The target is a zinc-finger domain-containing protein from Streptomyces, or possibly one domain of it. Its site is mostly helical, with tryptophan and leucine side chains set among threonines and arginines.

Target sequence: MPCTRYRTAITAHIEGDPLPQGVTEEELVTHLTACPDCTRWSKRLRALREATDDLLRRRRSGAPAKPV

Starting binder, an 89-residue minibinder: SDEEEEFKDAVSMFATFVKTVKKFLDEIGKEPAEKVKKFVSEFDPEEIKKAGESMTSEEKKEAAKRILEAMDKLQDLVMEVVKKLLEEE

Computed backbone of the complex, before any changes:
Amino acid sequence: MPCTRYRTAITAHIEGDPLPQGVTEEELVTHLTACPDCTRWSKRLRALREATDDLLRRRRSGAPAKPV
Amino acid sequence: SDEEEEFKDAVSMFATFVKTVKKFLDEIGKEPAEKVKKFVSEFDPEEIKKAGESMTSEEKKEAAKRILEAMDKLQDLVMEVVKKLLEEE
């Protein structure tokens, strides 16, 4: 069974975007419970998001935004 | 057919993920790494979509599997870039 629709939904969920039409959060959780490949892919994508956010946070400390 | 729809969904998913990767690289203020650019140019979602018009149902099933594998490889390439930048910090 291809995991194609669920990987799009995982990406949307991690990025804070709306889920694609036809995929509910319950269906996504059920698939992740049953599919080790998608669970692994999801964990790696979340790690990438977190690493990217960490890098951005460090750069904001060294290059100040235009506050006030 | 179901196989054709799954193939179309896989190509659309891949194209969307490529855009997400470009967003990640843009957020960190880097031009796309040469490995990422080369991967995307050699594994172009629009060319895959065009090639699918002449594929059989079995070829489309196999292509969808290879697209999933390509997404895994692309995820690894982008993480490599981010990890190197964090080490240079």
């Amino acid at each position: 069974m291809p995991c194609t629709r669920y990987r799009t939904a995982i990406t949307a969920h991690i990025e804070g975007d709306p889920l694609p039409q036809g995929v509910t959060e319950e269906e996504l959780v059920t698939h992740l419970t049953a599919c080790p490949d998608c669970t692994r892919w999801s964990k790696r994508l979340r790690a990438l998001r977190e690493a990217t956010d960490d890098l951005l946070r460090r750069r904001r400390s060294g290059a100040p935004a235009k506050p006030v | 057919s179901d196989e054709e729809e799954e193939f179309k969904d896989a190509v659309s998913m891949f194209a969307t993920f490529v855009k997400t990767v470009k967003k990640f690289l843009d957020e960190i203020g880097k031009e796309p790494a040469e490995k990422v650019k080369k991967f995307v140019s050699e594994f172009d979602p629009e060319e895959i979509k065009k090639a699918g018009e002449s594929m059989t149902s079995e070829e489309k099933k196999e292509a969808a599997k290879r697209i999933l594998e390509a997404m895994d490889k692309l995820q690894d390439l982008v993480m490599e870039v981010v990890k190197k930048l964090l080490e240079e910090e």

The binder meets the site with helices 1 and 4. All structures and outcomes here come from computation, not measurement. Each step alters the reference, the best design so far.

## Step 1: D9F and Q75I

Problem: Do D9F and Q75I disrupt the binder's association with the target?

Solution: No, predicted association improves greatly, making this the reference. In helix 1, D9 only grazes target T4 and R5, whereas F9 packs against both, plus T8 and P20. In helix 4, I75 gives up glutamine's hydrogen bond to the target's W41 backbone, keeps the packing on W41 and R44, and adds L45. Both changes plausibly bury more nonpolar surface, but their contributions cannot be separated.

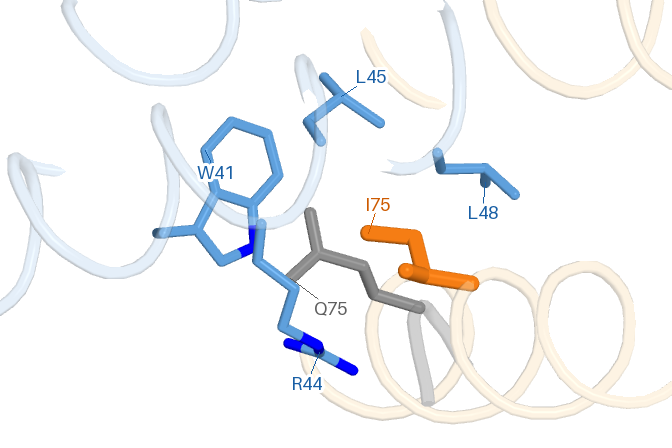
Q75I beside target W41, R44, L45 and L48, with the old side chain gray, the new one orange and target residues blue. Here and below, any dashes link polar atoms that lie close in one sampled model; the description keeps to bonds found in a majority of the models.

## Step 2: E31D and M71L

Problem: With E31D and M71L, should we expect improvement?

Solution: No, expect a steep decline. Shortening loop residue 31 loses its salt bridge to target R59. In helix 4, M71 lies against target W41 and L45, while branched leucine only brushes W41. Lost reach at either position could be responsible.

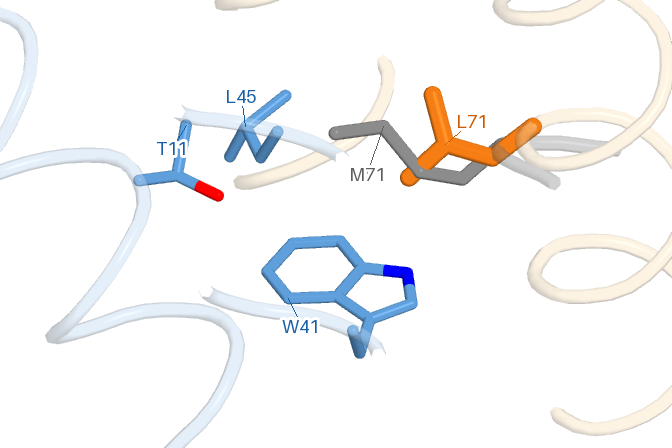
M71L with target T11, W41 and L45.

## Step 3: D72E

Problem: Is D72E likely to hurt the interaction?

Solution: Yes, it likely does. The binder's D72 hydrogen-bonds to target W41 and forms a salt bridge with R44. Longer glutamate pairs with R7 instead and merely packs on W41, suggesting that the placement of the charge matters.

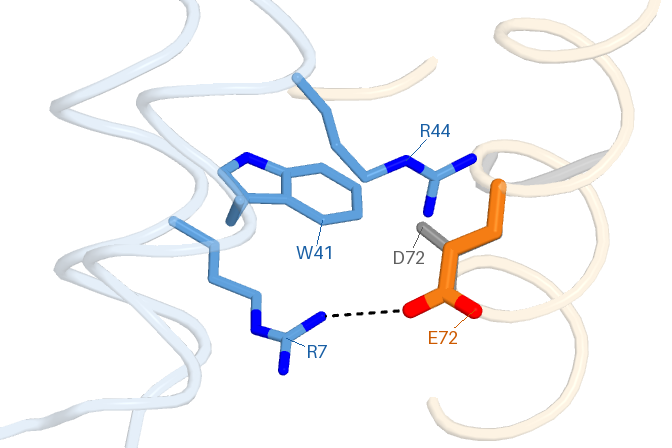
D72E with target R7, W41 and R44.

## Step 4: M13D

Problem: Where does M13D belong: stronger binder, weaker binder or no change?

Solution: Weaker binder, by prediction. M13, in helix 1, nestles against target R7, T8, T11 and W41. Aspartate touches T4 and hydrogen-bonds to T8, and the binder shifts. A short, charged group seems a poor substitute for that broad packing.

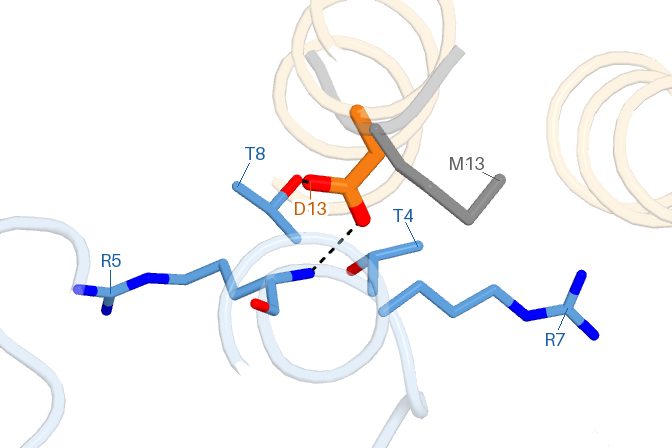
M13D with target T4, R5, R7 and T8, the old binder laid onto the new pose.

## Step 5: F17L

Problem: Does F17L compromise binding?

Solution: Yes, predicted binding suffers badly. The binder's F17 ring covers target L45 and L48, while leucine scarcely reaches L48. Being hydrophobic is apparently insufficient without the ring's bulk.

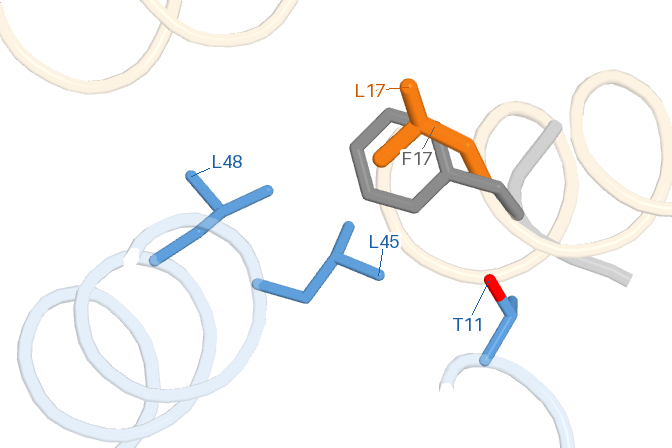
F17L with target T11, L45 and L48.

## Step 6: A10L and F24S

Problem: Do A10L and F24S make the binder stick better?

Solution: No, predicted binding is much worse. Binder position 10 only skims target T4 and T8 with either side chain. Farther along helix 1, F24 packs on target T52, L55 and L56, which serine largely leaves uncovered. The missing ring is the likelier cause, though this pair cannot establish that.

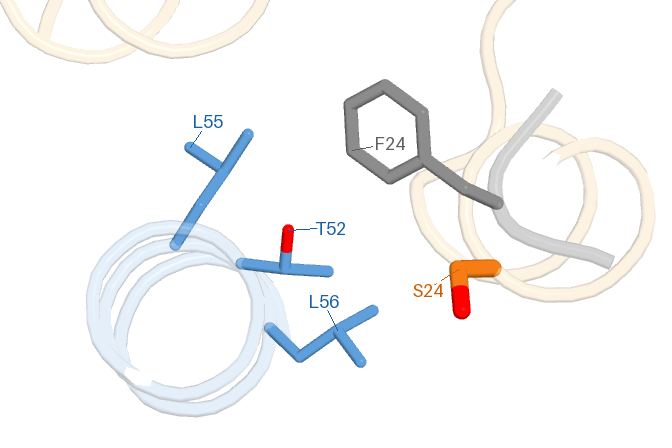
F24S with target T52, L55 and L56.

## Step 7: M13S

Problem: Does M13S disrupt association?

Solution: Yes, severely in the prediction. Serine keeps contact with target T8 and hydrogen-bonds to T11, but loses methionine's hold on R7 and W41. As with aspartate, a polar bond does not seem to repay the lost nonpolar packing.

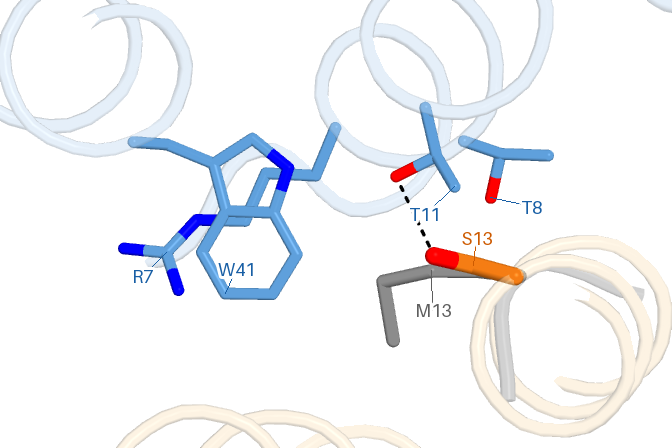
M13S with target R7, T8, T11 and W41.

## Step 8: F24S

Problem: Should we expect improvement from F24S alone?

Solution: No, expect a large decline. Serine just grazes target T52, and although the binder's I28 moves against L55 and L56, it evidently cannot stand in for the ring. F24S is thus enough to cause a loss like that in step 6.

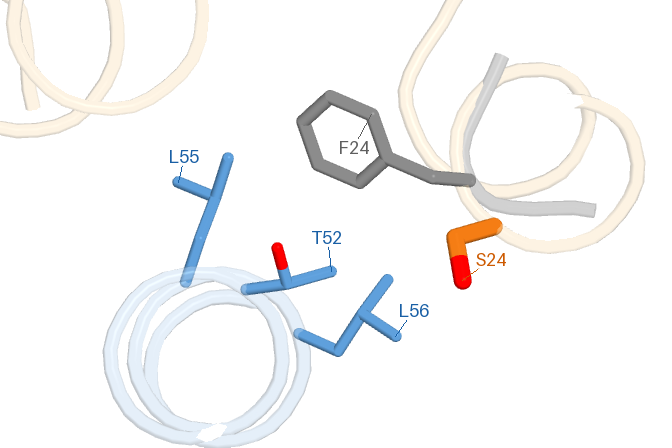
F24S with target T52, L55 and L56.

## Step 9: L68Q

Problem: Would you say L68Q hurts the interaction?

Solution: No, it should help, and it becomes the reference. L68, in helix 4, hardly meets target M1 and T4, whereas glutamine hydrogen-bonds to T4. This edge of the site seems to suit an amide better than a loosely placed leucine.

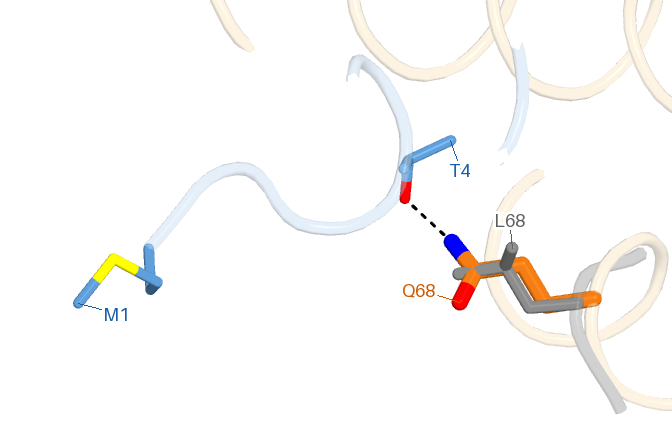
L68Q with target M1 and T4.

## Step 10: E6R and E88M

Problem: How would you sort E6R with E88M: stronger, weaker or unchanged?

Solution: Essentially unchanged in the prediction, so the reference stays. Early in helix 1, arginine loses glutamate's hydrogen bond to target T4 but packs on M1 and T4, perhaps an even trade. Binder position 88 has no lasting target contact either way.

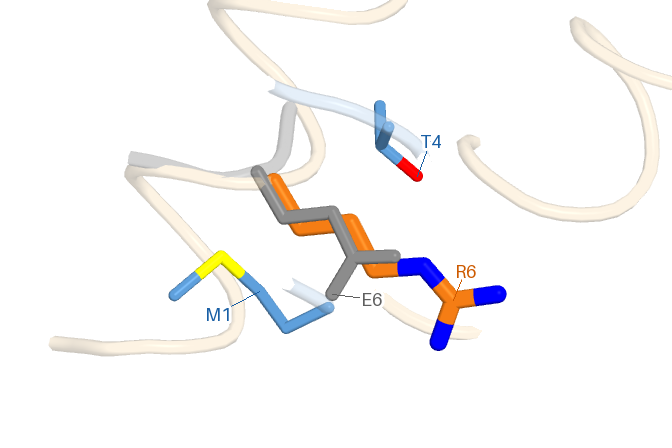
E6R with target M1 and T4.

## Step 11: F9V

Problem: Tell me whether F9V compromises binding.

Solution: Yes, modelled binding drops sharply. Valine preserves contact with target T4, R5 and T8, including the backbone hydrogen bond to T8, but falls short of loop residue P20. The larger ring probably matters for its breadth and its reach to the proline.

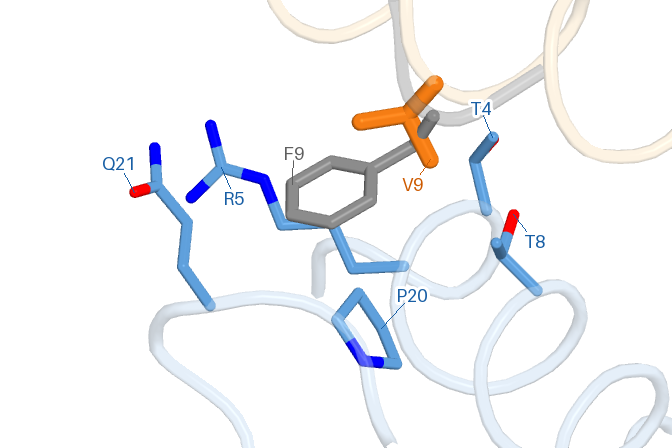
F9V with target T4, R5, T8, P20 and Q21.

## Step 12: D76S

Problem: Does D76S give the binder a better grip?

Solution: No, predicted binding stays roughly where it is, and the reference keeps D76. In helix 4, a salt bridge to target R44 becomes a hydrogen bond. A neutral partner may suffice because the binder's D72 also pairs with that arginine.

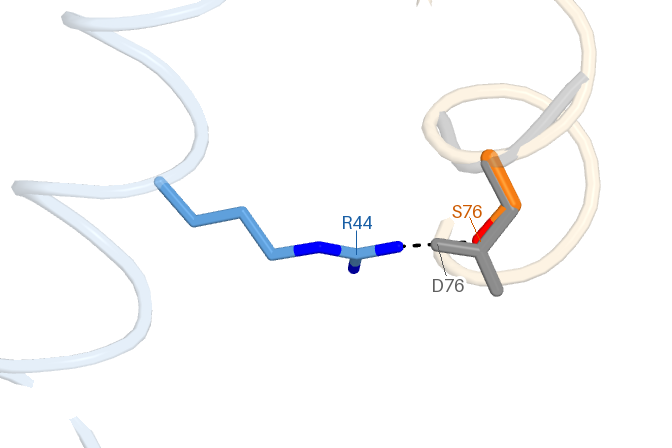
D76S with target R44.

## Step 13: I75A and E88Q

Problem: Do I75A and E88Q disturb association?

Solution: Yes, predicted association is far worse, and the binder cannot be placed reliably. Alanine removes most of a side chain that packs on target W41, R44 and L45, whereas binder E88 has no stable contact to lose. Suspicion falls on I75A, without proof.

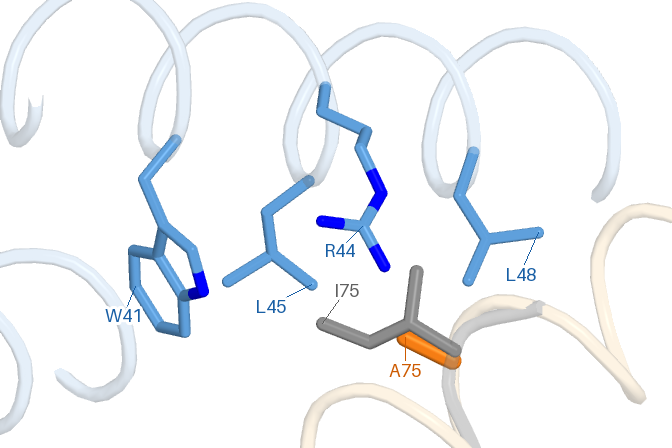
I75A with target W41, R44, L45 and L48, the variant laid onto the earlier design's pose.

## Step 14: T16N and Q68H

Problem: If we introduce T16N and Q68H, should the binder improve?

Solution: No, expect a marked decline. In helix 1, T16 rests against target T11 and E15, while asparagine makes no consistent contact. H68 packs on target T4 and R7 but lacks glutamine's hydrogen bond. Either loss could matter.

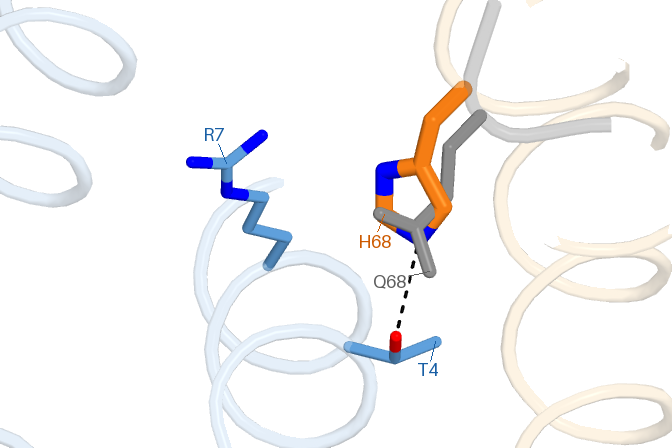
Q68H with target T4 and R7.

## Step 15: E31Y and Q68L

Problem: Are E31Y and Q68L likely to harm the interaction?

Solution: Yes, probably a great deal. Uncharged tyrosine loses the salt bridge to target R59, and leucine undoes step 9, giving up the hydrogen bond to T4. Both may contribute.

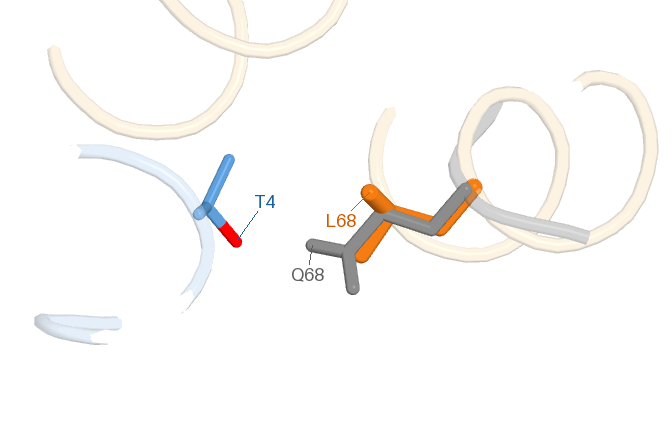
Q68L with target T4.

## Step 16: M13H and E89I

Problem: Stronger, weaker or unchanged: which bin takes M13H with E89I?

Solution: Much weaker, as modelled. Histidine keeps methionine's four target neighbours and adds a hydrogen bond to T11, so its own contacts do not explain the drop, though a polar ring may fit less well. At the binder's C-terminus, isoleucine trades packing on target L55 and a salt bridge with R59 for contact with R58. Neither change is isolated.

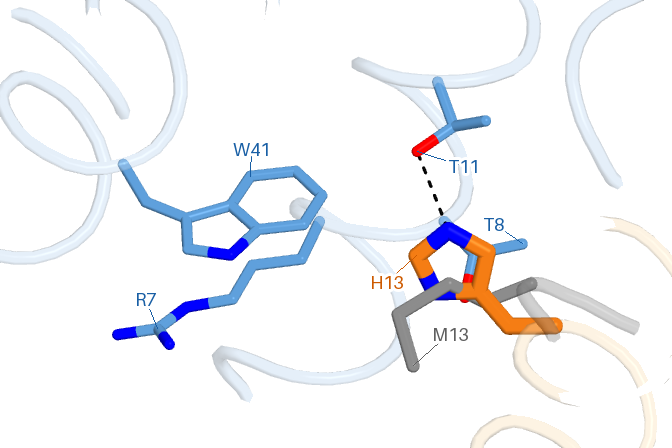
M13H with target R7, T8, T11 and W41.

## Step 17: T20S and V78T

Problem: Do T20S and V78T compromise binding?

Solution: They don't; predicted binding strengthens, and this becomes the reference. In helix 1, serine keeps threonine's hydrogen bond to target E15 and adds one to R49. In helix 4, threonine packs on target L48 as the similarly shaped valine does. The added bond is a plausible explanation, but the changes come together.

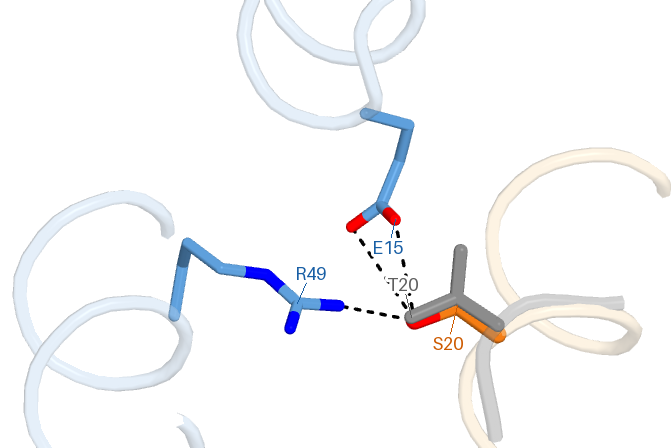
T20S with target E15 and R49.

## What the target wants

The best design overall comes from step 17 and carries D9F, T20S, L68Q, Q75I and V78T. Its modelled interface is confident, and it is predicted to bind far better than the start.

Final binder: SDEEEEFKFAVSMFATFVKSVKKFLDEIGKEPAEKVKKFVSEFDPEEIKKAGESMTSEEKKEAAKRIQEAMDKLIDLTMEVVKKLLEEE

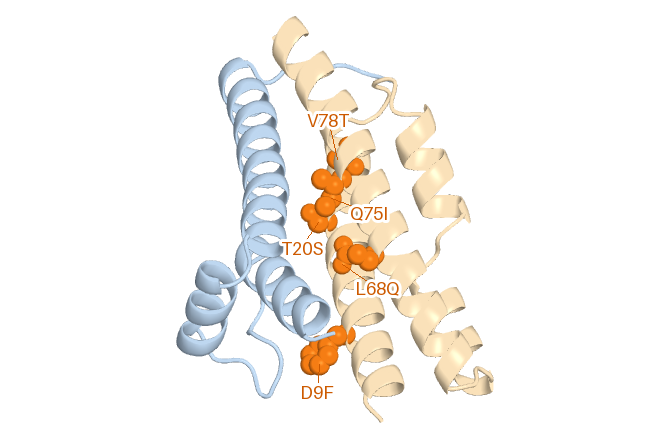
The final complex, with the target pale blue, the binder pale orange and side chains that differ from the start as orange spheres.

The predictions favor large nonpolar side chains along the binder's helix 1: F9 reaching target P20, M13 against R7, T8 and W41, F17 over L45 and L48, and F24 on T52 and L55. In helix 4, M71 and I75 appear to suit target W41 and L45, although they are only varied in pairs with other changes.

Among the binder's polar residues, they favor short, acidic D72 at target W41 and R44, and glutamine at 68, though its bond to T4 is not evident in the final model. Paired changes more tentatively support T16, a small hydroxyl at 20 between target E15 and R49, and glutamates at 31 and 89 near R59. Binder positions 6, 76 and 88 look tolerant.

The predictions argue against shrinking the phenylalanines, lengthening D72, or exchanging the nonpolar packing of M13 for a hydrogen bond.